A minibinder for a DUF1795 domain-containing protein

The target is a DUF1795 domain-containing protein from Enterobacterales.

Target sequence: MVQVSEPRCVFTEGSITLPAGYREQTVNILIAPSGPSLNISRDQLRPDEDFAAYLARQREVLQKGLRKYQALDEQPAVLGDDLFRGITLLSCYQPQKGQTLHQRQAVFPVSASIVLIFTLASSQALTEQDEAFFSACLSSYQHP

Starting binder: SDDDKDEKIKILAVNIVSSEDKGKNALIAFEVEYTKKGEKKTFFALVLIDNGEISVKVFPLESVKNAKKTKKKIEKKILKFARRFLKNN

A model of the two together, with the target as the first chain:
């Protein structure tokens, strides 16, 4: 009988065995003393779900779940030196009354089942400088 | 009291990490700024919705005095967001 190695939960400092029945989610939050908030998250494609179907499902989640959600711009995007292709989305919504949150997201299918998501968010409209900063972050991506 | 008037809780970022079954199974991460008497402190908040049941965990991202009281105030605001998220789905 061949023993199949158990899946690992991998993080910066190492890994542990992923316990049976658990699923893992990781979010990197990049904190700056001022300026927009930057984070990196992961999502999964469902079985038989292509990237276009995933994006349609995510748009519905955002539109229904976020107060006064508006998609403002959607364009193709590239991660790293043409390593992955996906989309970038400019949007805004009101997470609480009287506050508008502006965000630029970039979404990449990086494997058959994993979607990598970069989010830049600000309480003020994103400036050209903010967008250039975000683009530079995406361009700096390198394979492990 | 006047101390309560000088307090502000501001959501700096919302990340819907995952959402299934019209939001009944979801993980939502928040970056939150707490301001009191001009001093700003950053917190992380995490919402888990498990078959429609909401739980919230709040963590300071820097040293904070009297964190328990502040965490409860942030939790209240984050719960309000989470309940609206469920309702709108």
């Amino acid at each position: 009988m061949v023993q199949v190695s158990e899946p690992r939960c991998v993080f910066t400092e190492g890994s542990i065995t992923l316990p049976a029945g658990y699923r893992e989610q990781t979010v990197n939050i990049l904190i700056a003393p001022s300026g927009p908030s930057l984070n990196i998250s992961r999502d999964q494609l469902r079985p038989d779900e292509d990237f276009a179907a995933y994006l349609a499902r995510q748009r519905e989640v955002l539109q229904k779940g976020l107060r006064k959600y508006q998609a403002l711009d959607e364009q193709p995007a590239v991660l790293g030196d043409d390593l992955f292709r996906g989309i970038t989305l400019l949007s805004c919504y009101q997470p609480q009354k009287g506050q508008t949150l502006h965000q630029r997201q970039a979404v990449f299918p990086v494997s058959a089942s994993i979607v990598l998501i970069f989010t830049l968010a600000s309480s003020q409209a994103l400036t050209e400088q903010d967008e250039a900063f975000f683009s530079a972050c995406l361009s700096s991506y390198q394979h492990p | 009291s006047d101390d309560d008037k000088d307090e502000k809780i501001k959501i700096l970022a919302v990340n819907i990490v995952s959402s299934e079954d019209k939001g009944k199974n979801a993980l939502i991460a928040f970056e939150v700024e707490y301001t009191k008497k001009g001093e700003k402190k950053t917190f992380f908040a995490l919402v888990l919705i498990d078959n429609g049941e909401i739980s919230v965990k709040v963590f300071p991202l820097e040293s904070v005095k009297n964190a328990k009281k502040t965490k409860k105030k942030i939790e209240k605001k984050i719960l309000k967001f989470a309940r609206r998220f469920l309702k709108n789905n």

Every structure and binding outcome described here is predicted by computation, not measured.

Methionine in place of the binder's Lys10 has essentially no effect on predicted binding. On the first strand, the lysine only grazes target Gln96, Gln99 and Ser123. Methionine rests against Gln99, but the added contact brings no clear benefit, and the starting design remains the parent.

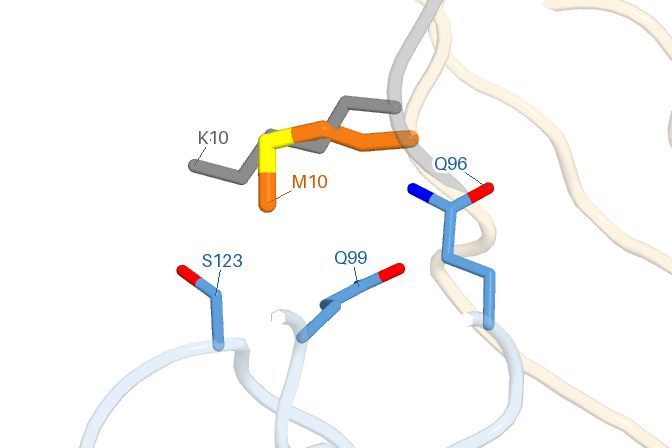
Binder Lys10 (old side chain, gray) and methionine (new, orange), with target Gln96, Gln99 and Ser123 in blue. The close-ups each come from a single predicted structure, whose polar contacts are dashed; the discussion ignores those that don't recur across predictions.

The predicted effect of arginine in place of binder Val14, together with tyrosine in place of Lys77, is severely detrimental. In the parent, Val14 on the first strand lies against target Tyr93, and Lys77 on the helix against target Gln96. The candidate cannot be placed reliably on the target, so its contacts are unknown, and neither swap can be blamed alone.

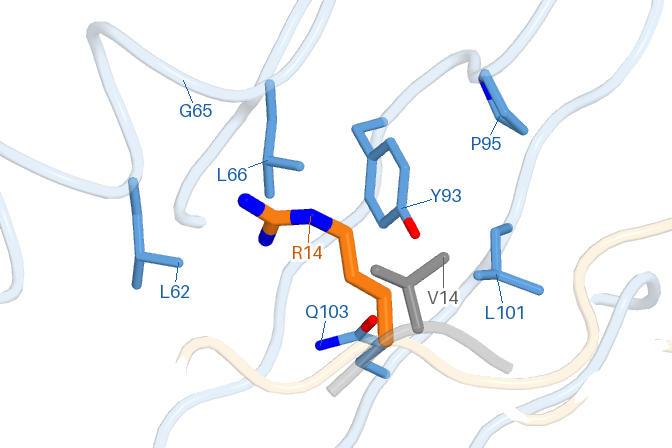
Arginine in place of binder Val14, with target Leu66, Tyr93, Pro95 and Leu101.

Compared with the parent, leucine in place of binder Glu31 is predicted to bind better. The second-strand glutamate forms a hydrogen bond with target Ser37, whereas leucine nestles against target Ile29 and Ile31. Covering these nonpolar side chains seems to outweigh losing that bond and another between binder Asn15 and target Asn39. This candidate becomes the parent.

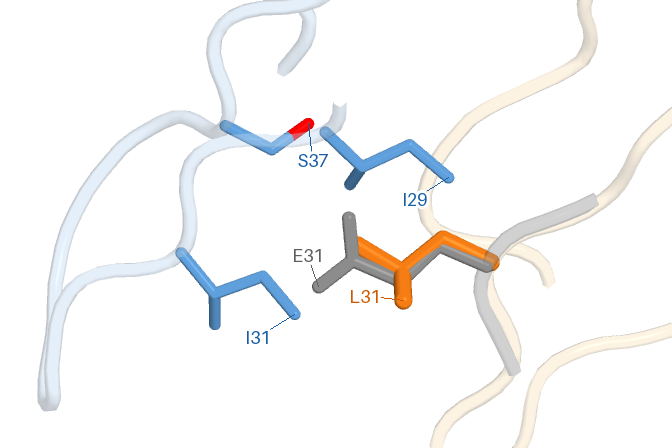
Leucine in place of binder Glu31, with target Ile29, Ile31 and Ser37.

In the predictions, methionine in place of binder Phe44 appears neutral. Both side chains reach from the third strand to target Ile29, which suggests that this nonpolar contact does not need an aromatic ring. The parent keeps phenylalanine.

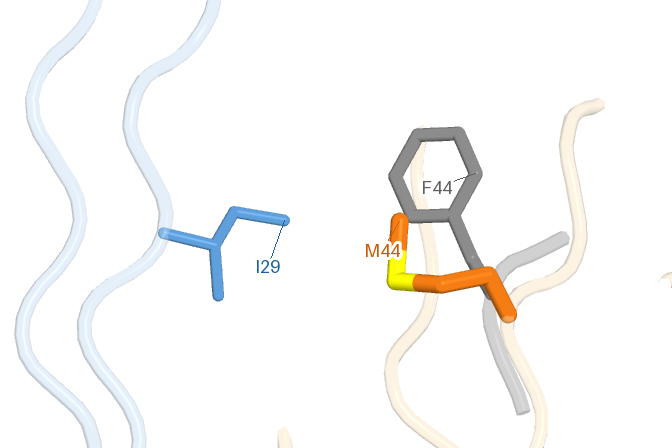
Methionine in place of binder Phe44, with target Ile29.

What aspartate in place of binder Phe85 does is greatly weaken the predicted interaction. The phenylalanine extends from the helix onto target Gly65, where the lack of a side chain leaves backbone open to a flat ring. No dependable binding arrangement emerges with aspartate, plausibly because a short, charged group cannot cover that surface.

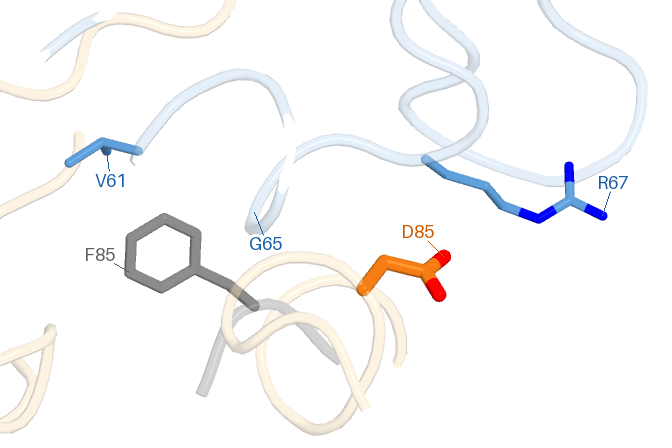
Aspartate in place of binder Phe85, overlaid on the parent's pose, with target Val61, Gly65 and Arg67.

Glutamine in place of binder Ile11 sharply weakens predicted binding. This first-strand isoleucine presses against target Pro95 while its backbone forms a hydrogen bond with target Gln99. With glutamine, the binder's placement becomes uncertain. Since either residue could supply the backbone bond, the nonpolar fit against proline is the likelier loss.

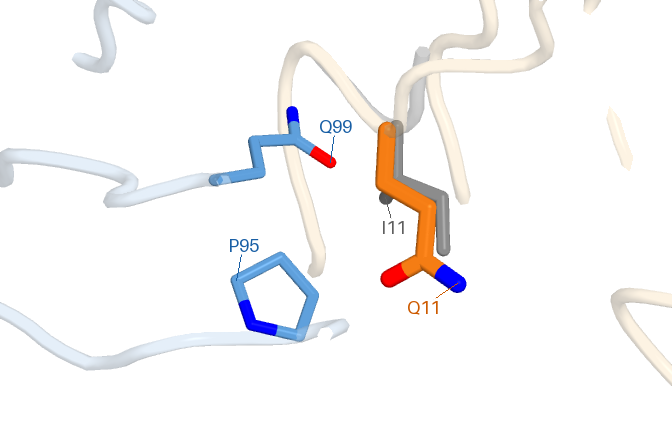
Glutamine in place of binder Ile11, with target Pro95 and Gln99.

The effect of aspartate in place of binder Leu12 on computed binding is unfavorable. Both first-strand residues only skim target Ser37, Leu101 and Ala121, and binder Asn15 even regains its hydrogen bond to target Asn39. The contacts do not explain the decline, though aspartate's poor fit to strand geometry may contribute.

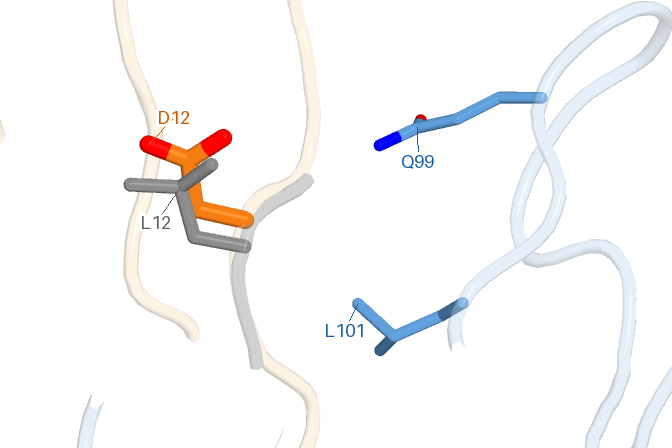
Aspartate in place of binder Leu12, with target Gln99 and Leu101.

Set beside the parent, glutamine in place of binder Ala13 is predicted to be about equivalent. The small first-strand alanine has little contact with the target. Glutamine forms hydrogen bonds with target Ser37 and Asn39 and leans on Ala121, but these gains may only repay the cost of stripping water from polar groups. Alanine stays.

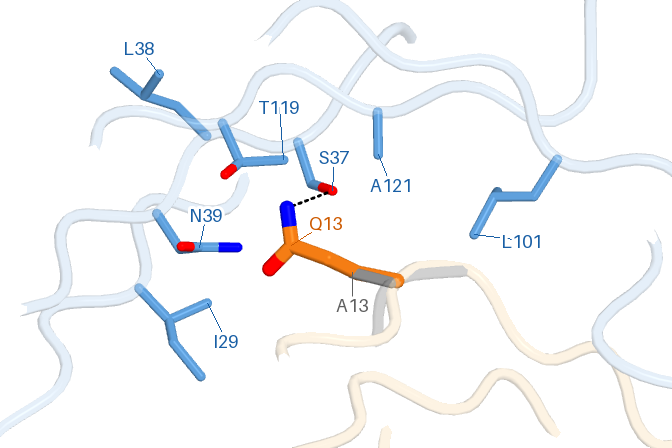
Glutamine in place of binder Ala13, with target Ser37, Asn39 and Ala121.

As modelled, leucine in place of binder Val17 appears to boost binding. On the first strand, valine sits against target Gln25 and Val27. Leucine instead makes a backbone hydrogen bond to Gln25, while binder Asn15 loses its bond to target Ser41. A small shift of the strand may therefore matter more than the larger side chain itself. The swap is carried forward.

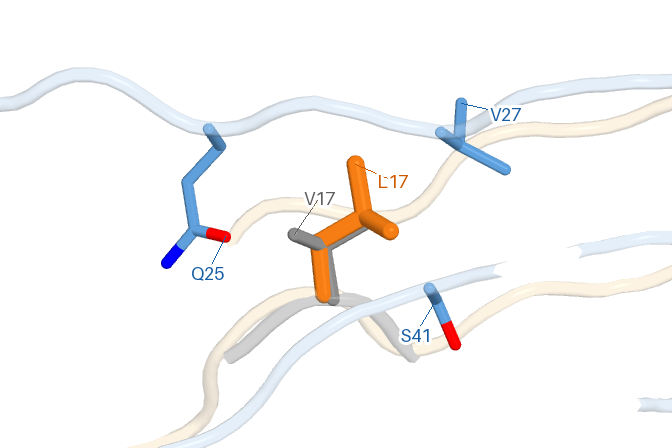
Leucine in place of binder Val17, with target Gln25, Val27 and Ser41.

The main point about methionine in place of binder Phe81 is that it weakens the predicted interaction. From the helix, the phenyl ring spans target Leu66 and Pro95, whereas methionine keeps only Pro95. A narrow, flexible chain seems less able to bridge the two, even though it is also nonpolar.

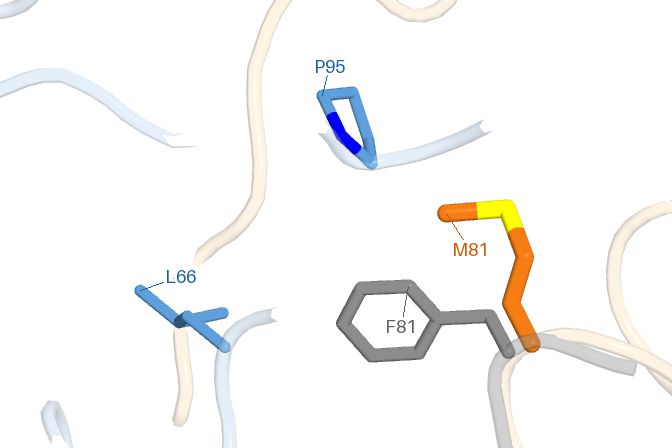
Methionine in place of binder Phe81, with target Leu66 and Pro95.

Threonine in place of binder Phe85 greatly reduces predicted binding. In the current parent the ring covers Val61 and Gly65 on a target helix, while threonine scarcely reaches Gly65. A new backbone hydrogen bond from binder Val14 to target Tyr93 does not compensate. Threonine is uncharged, so lost coverage may underlie both this result and the one with aspartate.

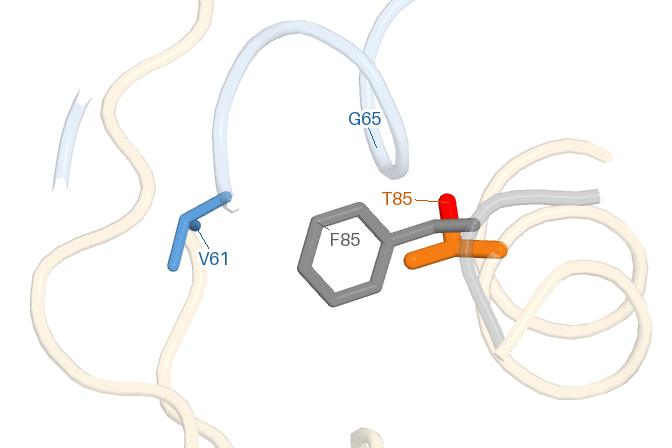
Threonine in place of binder Phe85, with target Val61 and Gly65.

The computed effect of glutamine in place of binder Ile16 is detrimental. The first-strand isoleucine meets target Val61, and glutamine trades that contact for a hydrogen bond to target Gln58. A polar bond that water could also provide seems a poor exchange for nonpolar packing.

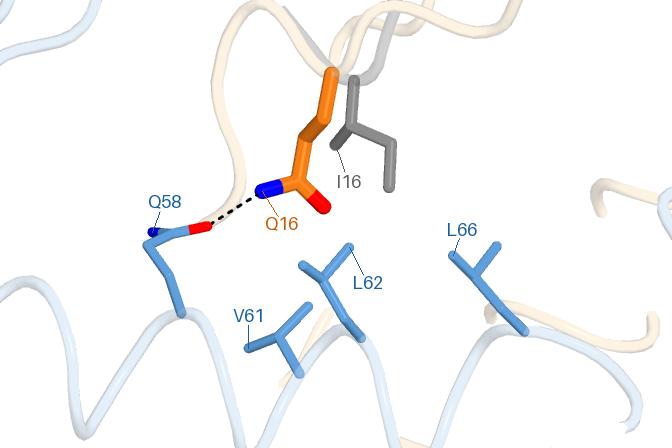
Glutamine in place of binder Ile16, with target Gln58, Val61, Leu62 and Leu66.

Relative to the parent, aspartate in place of binder Leu31 is predicted to bind worse. It leaves target Ile29 and Ile31 to form hydrogen bonds with target Ser37 and Asn39, and binder Phe85 loses touch with target Val61. As with the original glutamate, an acidic side chain finds polar partners here, yet covering the isoleucines appears to be worth more.

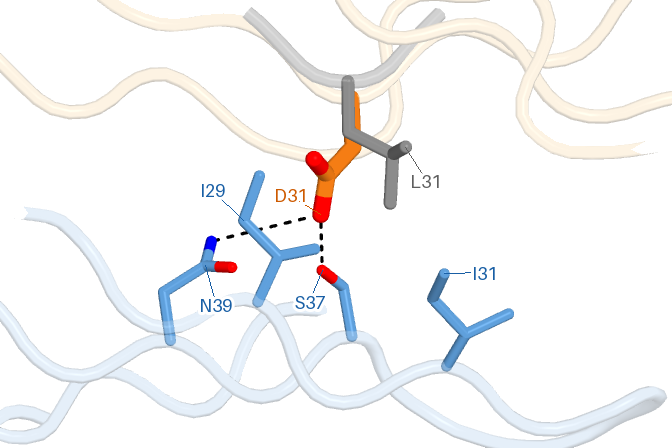
Aspartate in place of binder Leu31, with target Ile29, Ile31, Ser37 and Asn39.

By the computations, threonine in place of binder Leu17 appears neutral. Packing against target Gln25 replaces the backbone bond to it, binder Asn15 recovers its bond to target Ser41, and binder Asn89 meets target Val61. These changes may offset one another, so a large nonpolar side chain seems optional here. Leucine is retained.

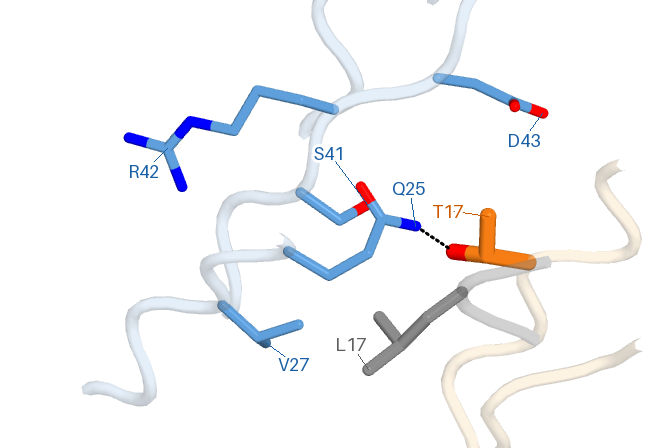
Threonine in place of binder Leu17, with target Gln25, Val27 and Ser41.

What isoleucine in place of binder Lys10 and valine in place of Lys77 do together is strengthen the predicted interaction. In the parent, Lys10 lies against target Gln99, and Lys77 touches and hydrogen-bonds to target Gln96. Their replacements only brush this target loop, although binder Val14 gains contact with target Leu101. The local contacts do not explain the improvement, and neither swap can be credited alone. Both pass into the new parent.

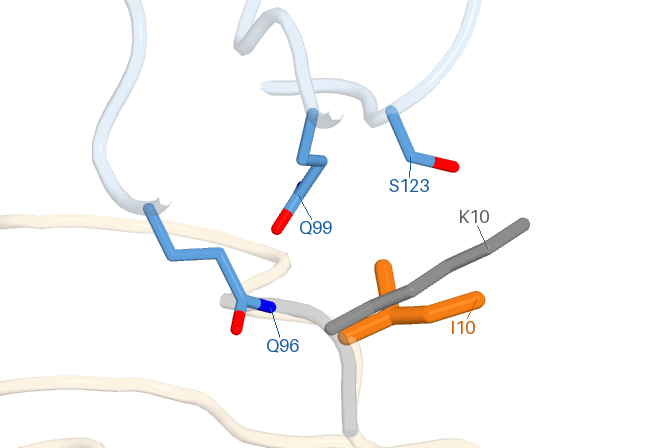
Isoleucine in place of binder Lys10, with target Gln96, Gln99 and Ser123.

Tyrosine in place of binder Ala13 severely weakens predicted binding. Where alanine hardly reaches the target, the ring presses on target Asn39. Binder Asn15 loses its hydrogen bond to that residue and its contact with target Val27, and binder Val14 parts from target Leu101, despite gains elsewhere. Since flexible glutamine is tolerated here, the rigid ring probably crowds its neighbors.

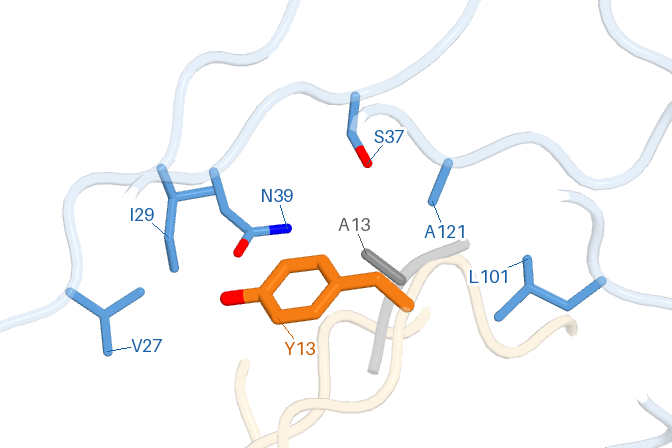
Tyrosine in place of binder Ala13, with target Val27, Asn39 and Leu101.

The effect of serine in place of binder Val14 on modelled binding is strongly unfavorable. Valine fits against target Tyr93 and Leu101, whereas serine offers only a hydrogen bond to Tyr93, and binder Asn15 slips off target Val27. The small hydroxyl side chain presumably leaves this nonpolar site underfilled.

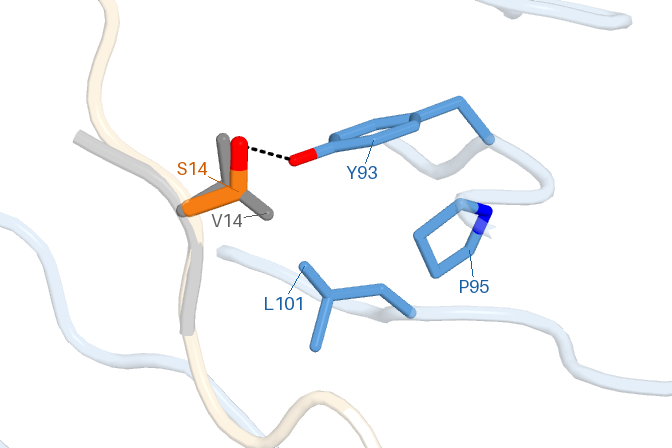
Serine in place of binder Val14, with target Tyr93, Pro95 and Leu101.

Against the parent, tyrosine in place of binder Phe81 is predicted to bind far worse. Tyrosine forms a hydrogen bond with the backbone of target Gly65 but gives up the packing against target Leu66 and Pro95. Contacts also rearrange from binder Val14 to Ile16. Accommodating the extra hydroxyl apparently draws the ring out of its seat.

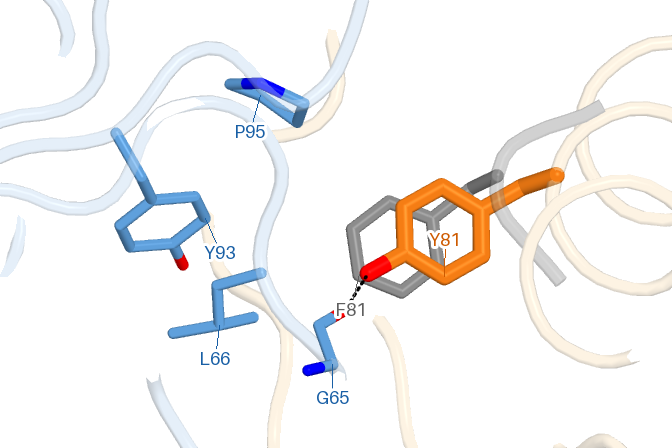
Tyrosine in place of binder Phe81, with target Gly65, Leu66, Tyr93 and Pro95.

In the models, lysine in place of binder Val77 together with tyrosine in place of Phe85 appears to compromise binding. Lysine restores the hydrogen bond and close contact with target Gln96, while tyrosine keeps target Gly65 but loses Val61. Binder Asn15 also loses its contact with target Val27 and its bond to target Asn39. Either swap could be responsible, and neither is kept.

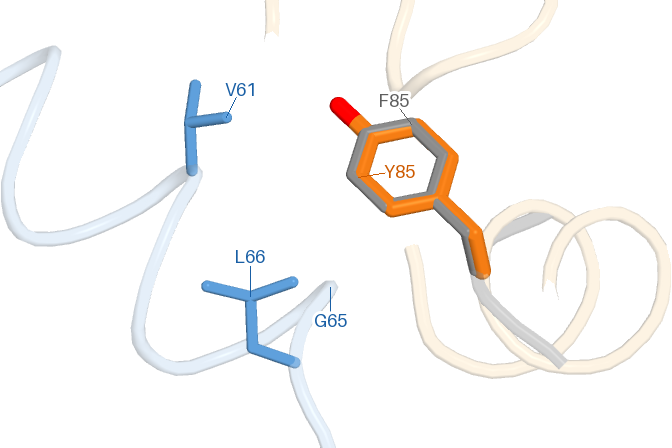
Tyrosine in place of binder Phe85, with target Val61, Gly65 and Leu66.

The best design overall carries isoleucine in place of Lys10, leucine in place of both Val17 and Glu31, and valine in place of Lys77. It is predicted to bind far better than the start, with a confidently modelled interface.

Final binder: SDDDKDEKIIILAVNILSSEDKGKNALIAFLVEYTKKGEKKTFFALVLIDNGEISVKVFPLESVKNAKKTKKKIEKVILKFARRFLKNN

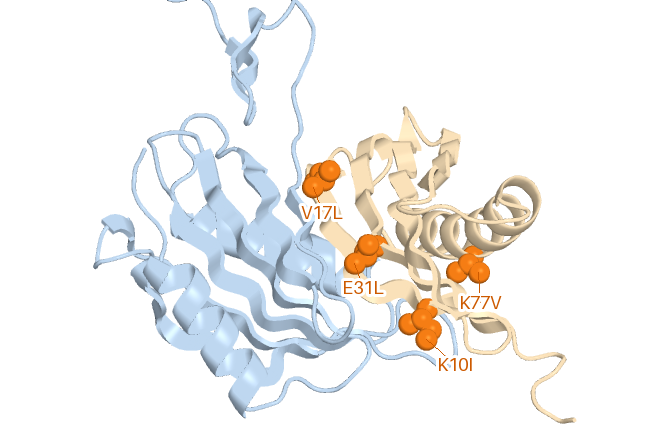
The final complex, with the target in pale blue, the binder in pale orange and side chains that differ from the start as orange spheres.

For this target, the predictions favor well-fitted nonpolar side chains. On the binder's first strand, these are Ile11 against target Pro95, Val14 against target Tyr93 and Leu101, and Ile16 near target Val61 and Leu66, supported by backbone hydrogen bonds from binder Ile9 and Ile11 to target Gln96 and Gln99. On the binder's helix, they favor Phe81 across target Leu66 and Pro95, and Phe85 over target Val61 and Gly65. Binder Leu31 covers target Ile29 and Ile31, with phenylalanine or methionine at binder position 44 also meeting Ile29. Leucine and threonine serve about equally at binder position 17, and binder Ile10 and Val77 are favored as a pair over lysines.

The predictions argue against polar or charged replacements at the binder's nonpolar anchors, aspartate at position 12, a bulky ring at position 13, and either methionine or tyrosine at position 81. A new side-chain hydrogen bond is not expected to repay the loss of a close nonpolar fit.